# Nanobody designs against oxalate–CoA ligase

The target was an oxalate–CoA ligase from the flowering-plant group Pentapetalae, and the sequence used may represent only one domain of the enzyme. The site comprised the face of a helix near the C-terminus, the β-strands beside it and a stretch near the N-terminus. All structures and binding effects described here came from a prediction model, and none from a laboratory experiment.

Target sequence: MPNSPNKLRPPSEKISPIEVDAVLLSHPDIAQAVAFGIPDDKYGEEINCAVIPREGSNLDEAEVARFCKKNLAAFKVPKKVFITDSLPKTATGKIQRRIVSEHFLAQISTAKVPKFGA

Starting nanobody, 121 residues: QVQLVETGGGSVQAGDSLTLSCAASERISDFSILGWYRQVPGKEREPVAALIVRTGETNYADSVEGRFTISRDNAKNTMYLRMSSLKPEDTAVYYCAATEIDEDGFYRVYWGQGTQVTVSS

Here is the predicted structure of the unmutated complex.
């Protein structure tokens, strides 16, 4: 069922978001991480990530990207890294990829993004 | 598949209001994000407004904030863009869009055919 509504990726190569999360979370300065999609162009799907650094770390997007390039095949490396202090959650407090993707896909201006979890 | 059809475009004067409608062939409550985009010839399509179906949260481009309002009517399977205080720089082809997001966070965007809005000074 490669083109079902709940499976939106083409039937060729698939990226496991769980694999990308696991690599990100192996970094000593990453407290939380979620791989997800964002809008980038009209033809493609991209995988990106949101990362919450551990308290007191100097983690930036460049360091996360370098770490992913060392530890993932090239097509699995997130295209963009978002450093954030919180992630959107369900009403029950769960972090879900769909809700994280929803949040970042709906952004039109970064200056107006409300804080997550508030 | 999913079909989106815009109506309500036209020619107006600066300062006028206009409401665009977008009727969907599927339940709009089944999508994750409803949105409006616009395109000026020779430029890339740009986002104008977005509405998160799950929460009702809306987001707008800075250039239209306070003037444009995205909304929906689930019973009519229709989303809307109410445009007020229109300016000549709002002249563009307007596209509605509906986005599905799967459990892994991957997405697909369905597009309407576009409707022209022309604002004369």
């Amino acid at each position: 069922m490669p083109n079902s509504p709940n499976k939106l990726r083409p039937p060729s190569e698939k990226i496991s978001p769980i694999e990308v999360d696991a690599v990100l979370l192996s970094h000593p300065d990453i407290a939380q991480a979620v791989a997800f999609g964002i809008p980038d162009d009209k033809y493609g799907e991209e995988i990106n990530c949101a990362v919450i650094p551990r308290e007191g770390s100097n983690l930036d997007e460049a360091e996360v990207a370098r770490f992913c390039k060392k530890n993932l095949a090239a097509f699995k490396v997130p295209k963009k890294v978002f450093i954030t202090d919180s992630l959107p959650k369900t009403a029950t407090g769960k972090i879900q990829r769909r809700i994280v993707s929803e949040h970042f896909l709906a952004q039109i201006s970064t200056a107006k993004v409300p804080k997550f979890g508030a | 598949q999913v079909q989106l059809v815009e109506t309500g475009g036209g020619s107006v004067q600066a300062g006028d209001s206009l409401t665009l409608s977008c009727a969907a062939s599927e339940r709009i409550s089944d999508f994750s994000i409803l949105g409006w985009y616009r395109q000026v010839p020779g430029k890339e399509r740009e986002p104008v407004a977005a509405l998160i179906v799950r929460t009702g949260e809306t987001n707008y481009a800075d250039s239209v904030e306070g003037r444009f309002t995205i909304s929906r009517d689930n019973a009519k399977n229709t989303m809307y863009l109410r445009m007020s205080s229109l300016k000549p720089e709002d002249t563009a082809v307007y596209y509605c869009a509906a986005t599905e997001i799967d459990e892994d966070g991957f997405y697909r965007v369905y597009w309407g055919q576009g409707t022209q809005v022309t604002v004369s000074s």

Residues are numbered sequentially along each chain, not by an antibody scheme. In the starting model, the nanobody's I33 in CDR1, I52 and R54 in CDR2, and I101 in CDR3 met the target helix running from R97 to A106. Farther along CDR3, F106 and Y107 reached the target's E45, I38 and P39. Mutations were all made in the nanobody, and each candidate was built on and compared with the best design so far, called the template.

## The helix face and the adjoining strands

S32N left predicted binding about where it was. The binder's S32 had only grazed the target's R98 and E102, and the longer asparagine formed a hydrogen bond to E102. An exposed hydrogen bond often gains little because it replaces bonds to water, which may be why this one did not register. The starting design remained the template.

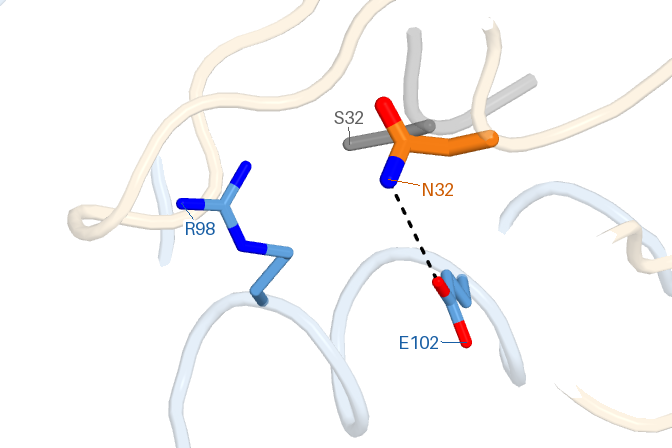
S32N beside the target's R98 and E102, with the old side chain in gray, the new one in orange and target residues in blue. Dashes in these pictures mark polar contacts in a single prediction; only those that persist from model to model count as bonds in the text.

The S32Y+I33D candidate was predicted to bind far worse, and the model could not place it reliably on the target. The binder's I33 had rested against E102, L105 and A106 of the target helix. Aspartate would bring a negative charge next to a glutamate and two nonpolar side chains, a plausible cause, although the bulky tyrosine at 32 may also have contributed.

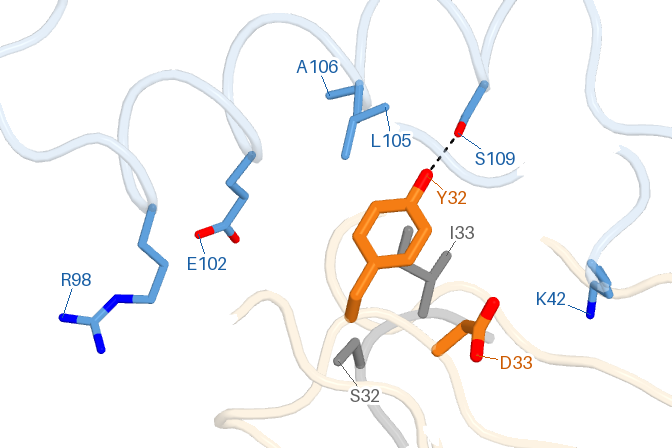
S32Y+I33D with the target's R98, E102, L105 and A106.

Y107N made no appreciable difference to predicted binding and was not kept. The binder's tyrosine had lain against the target's I38, P39 and L105. Asparagine retained those contacts and added a hydrogen bond to the backbone of the target's G37, so the aromatic ring appeared to be dispensable.

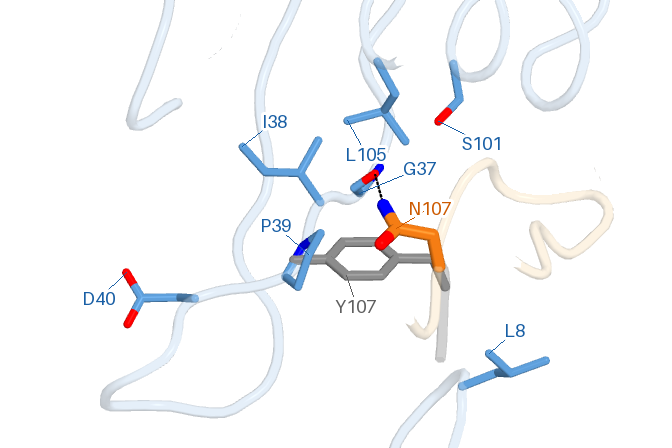
Y107N with the target's G37, I38, P39 and L105.

With I33H+E103M, the nanobody was much less likely to bind, by the model, and no dependable complex emerged. The binder's E103 had made only glancing contact with the target's R97 and R98, whereas I33 sat directly on the helix. A polar ring may have fitted poorly against the target's L105 and A106, but losing an acid near those arginines could also have mattered.

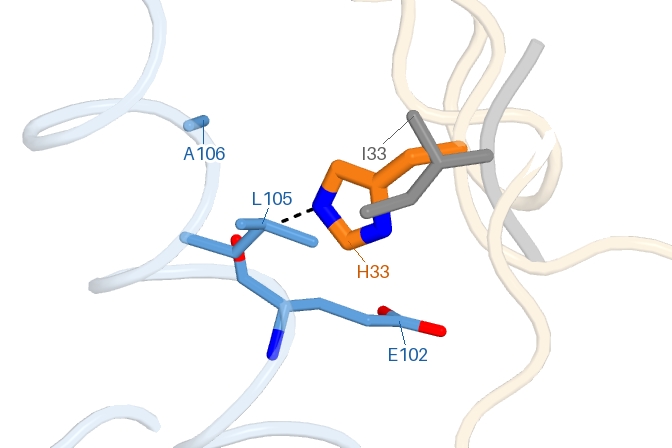
I33H, one mutation of the pair, with the target's E102, L105 and A106.

The R54I candidate was expected to be a weaker binder. The binder's arginine had lain along the target's I99 and E102 and formed a salt bridge with E102, while isoleucine scarcely reached that glutamate. This single mutation suggested that the position benefited from a long side chain ending in a positive charge.

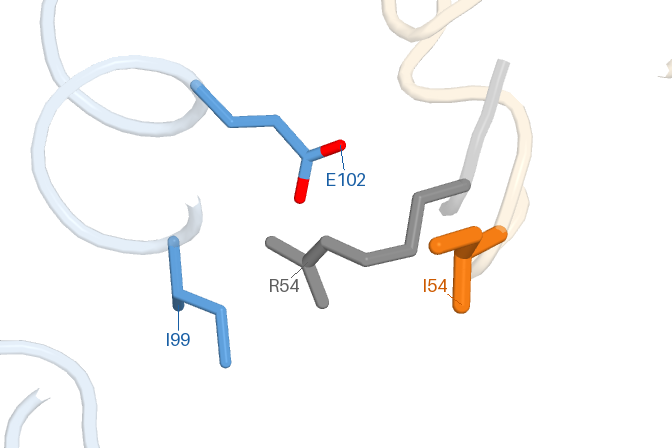
R54I with the target's I99 and E102.

The predicted effect of T99E+Y107F was negative, and the nanobody shifted on the target. The binder's T99 had no consistent contact, and glutamate there only brushed the target's L105. Phenylalanine at 107 kept the tyrosine's contacts with the target's I38, P39 and L105 and also touched G37. An acid beside a leucine seemed the likelier liability, but the two mutations were not separated. The template was still the starting design.

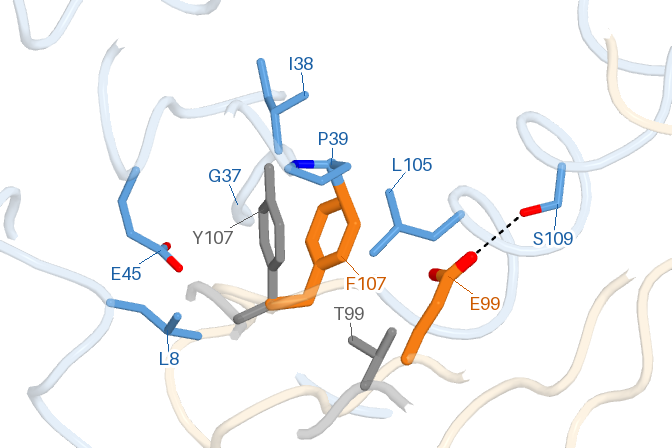
T99E+Y107F with the target's G37, I38, P39 and L105.

## CDR3 along the strand edge

I33V+F106H was predicted to bind better and became the template. Valine kept the isoleucine's contacts with the target's E102, L105 and A106. The binder's F106 had leaned on the target's R9 and E45, but histidine found no steady partner.

The nanobody also settled differently. Its I52 now reached the target's H103, its T99 reached L105, and its Y107 moved off L105 and onto E45. Meanwhile the binder's D104 lost its packing with the target's P17, and G105 lost a backbone hydrogen bond to the target's S101. The gain may have come from this repositioning, and neither mutation could be credited alone.

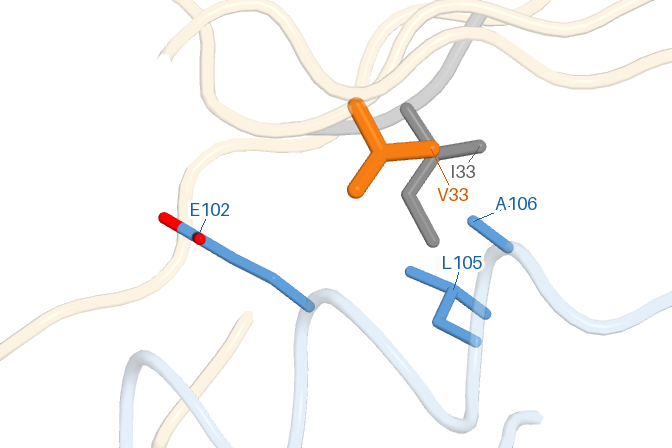
I33V, one mutation of the pair, with the target's E102, L105 and A106.

For D104Y, the predicted effect was neutral, and the template stood. Aspartate and tyrosine at this binder position both stayed at the fringe of the target's P17 and R97, so the larger side chain found no new surface to cover.

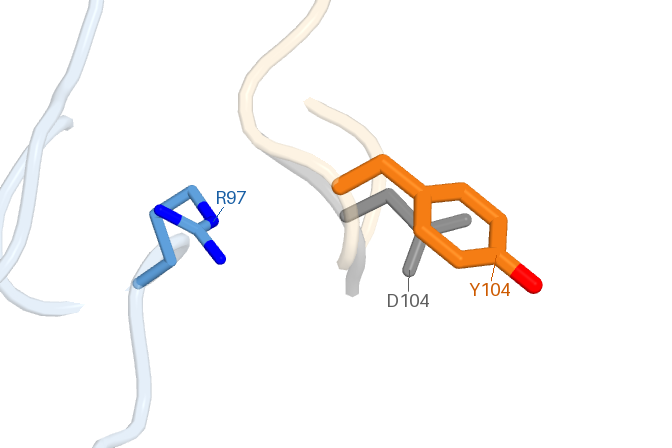
D104Y with the target's R97.

The Y107S candidate was expected to be a stronger binder and was carried forward. In the template, the tyrosine had spread across the target's L8, G37, I38, P39 and E45 and hydrogen-bonded to the backbone of I38. Serine kept the P39 contact, hydrogen-bonded to the backbone of G37 and bonded to E45 through its own backbone.

Its neighbors gained as well: the binder's G105 formed a backbone-to-backbone hydrogen bond with the target's G37, and H106 now lay against the target's E45 and hydrogen-bonded to it. Removing the ring probably let CDR3 sit closer to the strands in this pose.

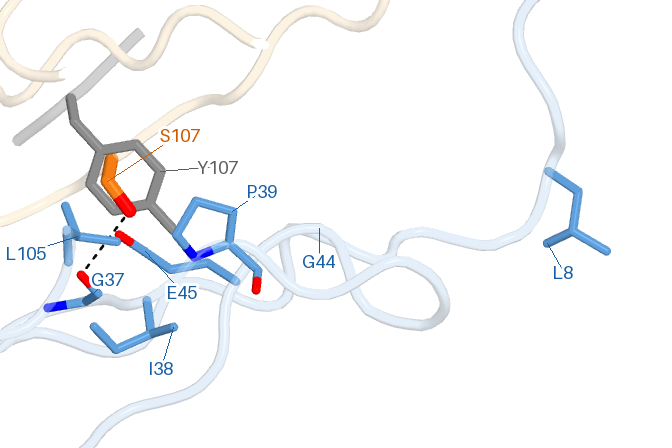
Y107S with the target's G37, I38, P39 and E45.

S107D made the nanobody far less likely to bind, by the model, and was dropped. The serine's contacts with the target's G37, P39 and E45 gave way to a hydrogen bond from aspartate to the target's S101. The pose moved, the binder's H106 lost its hold on E45, and its I52 parted from the target's H103. Since the similarly sized asparagine had been tolerated on the starting design, the likely problem was negative charge near E45 and the strand's backbone carbonyls.

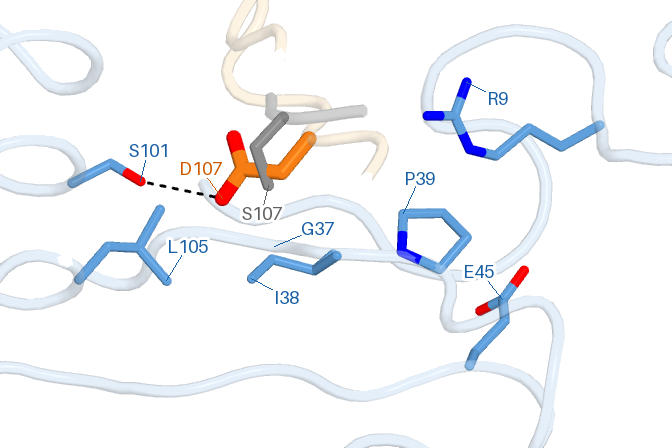
S107D with the target's G37, P39, E45 and S101.

## Side chains facing the helix and strands

V33T+R54M+G105K+S107F was predicted to bind far worse, with no trustworthy placement on the target. Threonine added a hydroxyl where valine had met the target's L105 and A106, and methionine could not keep the salt bridge to the target's E102. Lysine added a long side chain where glycine had paired with the target's G37, and phenylalanine returned a ring to position 107. Any of these could have done harm.

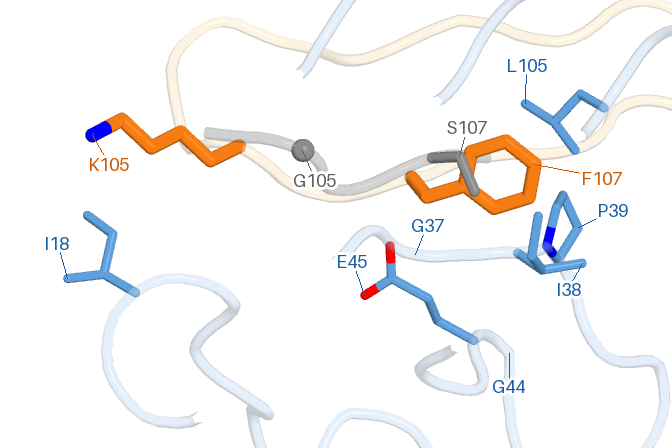
G105K and S107F, laid onto the template's pose, with the target's G37, I38, P39 and E45.

R54W+I101L also had a strongly negative predicted effect, leaving the model unsure where the nanobody sat. Tryptophan removed the charge that had paired with the target's E102. The binder's I101 had nestled among the target's R98, S101, E102 and L105, with a backbone hydrogen bond to R98, and leucine's different branching may have disturbed that fit. R54I had already implicated the arginine, so leucine's share remained unknown.

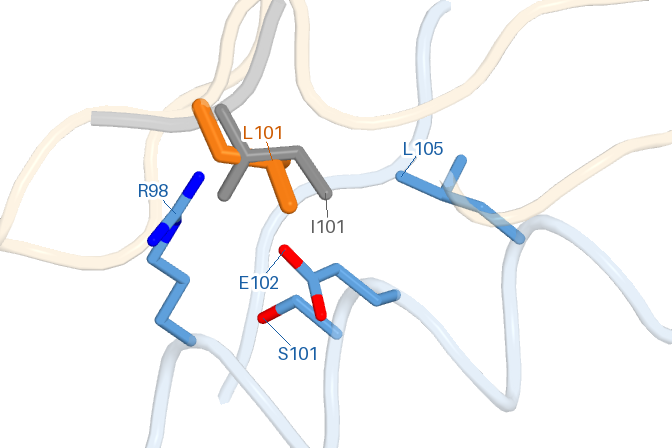
I101L, one mutation of the pair, with the target's R98, S101, E102 and L105.

The S107I candidate was about as likely to bind as the template, by the model, so serine stayed. Isoleucine gave up the hydrogen bond to the target's G37, kept the backbone bond to E45, and made close contact with G37, I38, P39, E45 and L105. Added packing apparently offset the lost bond, suggesting that the position required neither a hydroxyl nor a very small residue.

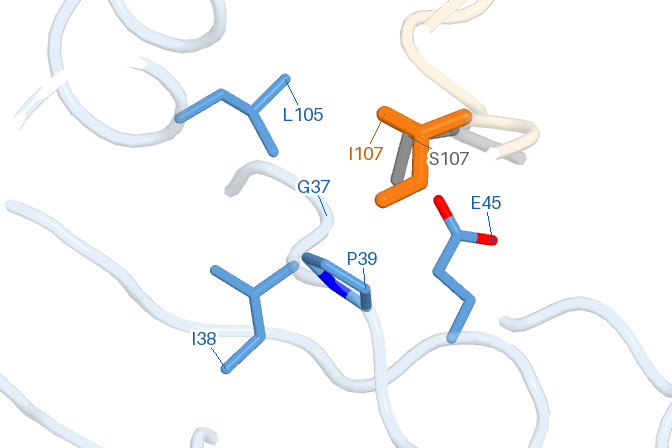
S107I with the target's G37, I38, P39, E45 and L105.

I52L was predicted to bind worse and was set aside. Both side chains touched the target's E102, H103 and A106, so the contacts did not explain the loss. Isoleucine's β-branched shape may have suited the helix surface or the nanobody's own strand better.

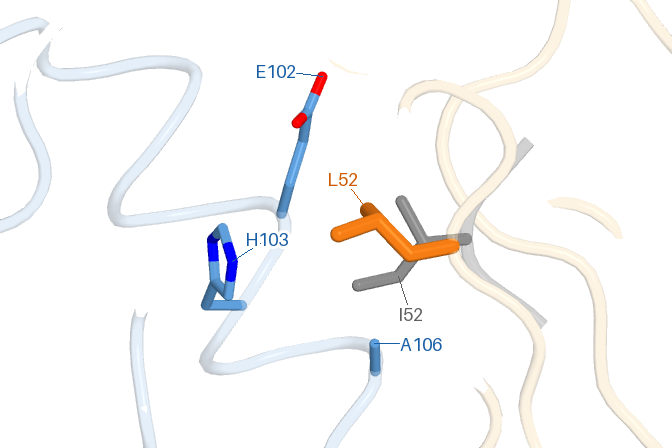
I52L with the target's E102, H103 and A106.

## The CDR3 tip and its surroundings

The predicted effect of D104S was positive, and this candidate became the template. Like aspartate, serine stayed at the margin of the target's P17 and R97, but the binder's H106 gained a hydrogen bond to the backbone of the target's I15. The benefit therefore looked indirect, perhaps an adjustment of the loop. Charge removal alone was an incomplete explanation, because D104Y had not helped.

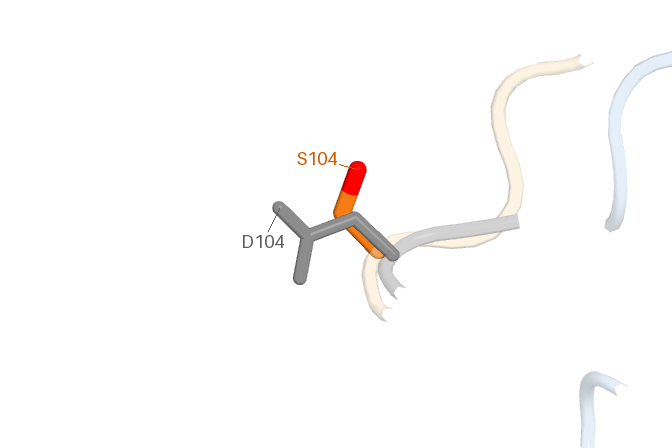
D104S, with no target residue close enough to be drawn.

S32N+T99H+D102E+S104Y was expected to be a stronger binder and replaced the template. Tyrosine at 104 now rested on the target's I18, which serine had not reached, and histidine at 99 kept the threonine's contact with the target's L105. Asparagine at 32 lost the hydrogen bond that serine had made to the target's R98 in this template, and neither acid at binder position 102 had a stable partner. The binder's S107 traded contact with the target's P39 for L105.

The I18 contact was a plausible source of the gain. However, asparagine at 32 and tyrosine at 104 had each been neutral on earlier templates, so no single mutation could be given the credit.

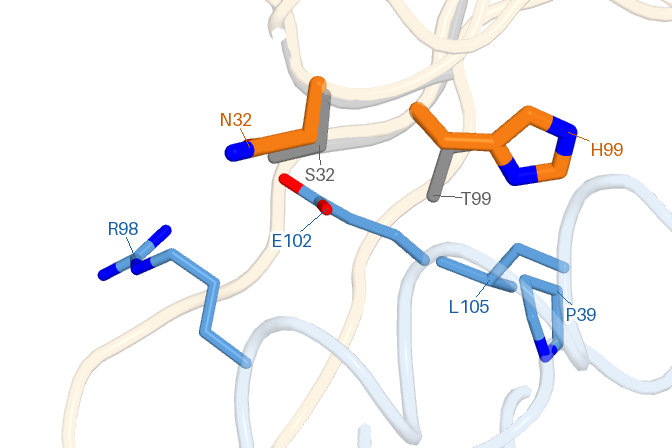
S32N and T99H, two of the four mutations, with the target's P39, R98, E102 and L105.

## The resulting interface

That candidate was the best overall, predicted to bind far better than the starting design and modelled with a confident interface. Relative to the start, it carried S32N+I33V+T99H+D102E+D104Y+F106H+Y107S.

Final nanobody: QVQLVETGGGSVQAGDSLTLSCAASERISDFNVLGWYRQVPGKEREPVAALIVRTGETNYADSVEGRFTISRDNAKNTMYLRMSSLKPEDTAVYYCAAHEIEEYGHSRVYWGQGTQVTVSS

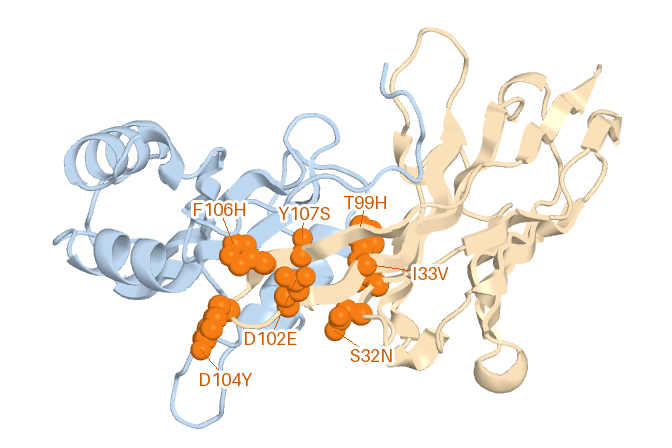
The whole final complex, with the target in pale blue, the nanobody in pale orange and side chains that differ from the start as orange spheres.

## What this target wanted

On the target helix around E102, L105 and A106, the predictions favored β-branched hydrophobic residues at binder positions 33, 52 and 101, with arginine at 54 pairing with the target's E102. Single mutations supported I52 and R54 directly. The case for valine or isoleucine at 33 and for I101 rested on their contacts and on combined mutations.

Along the strands, the predictions favored a CDR3 that lay close to the target's G37 and E45. In the best design this meant glycine at 105, histidine at 106 and an uncharged, nonaromatic residue at 107, where serine and isoleucine fared alike. Position 104 accepted serine or, in the final combination, a tyrosine reaching the target's I18.

The clearest things to avoid, by the model, were aspartate at binder position 107, loss of the arginine at 54 and leucine at 52. Polar residues at 33, glutamate at 99, leucine at 101 and lysine at 105 appeared only in combinations predicted to bind worse, so they remained suspect without being individually tested.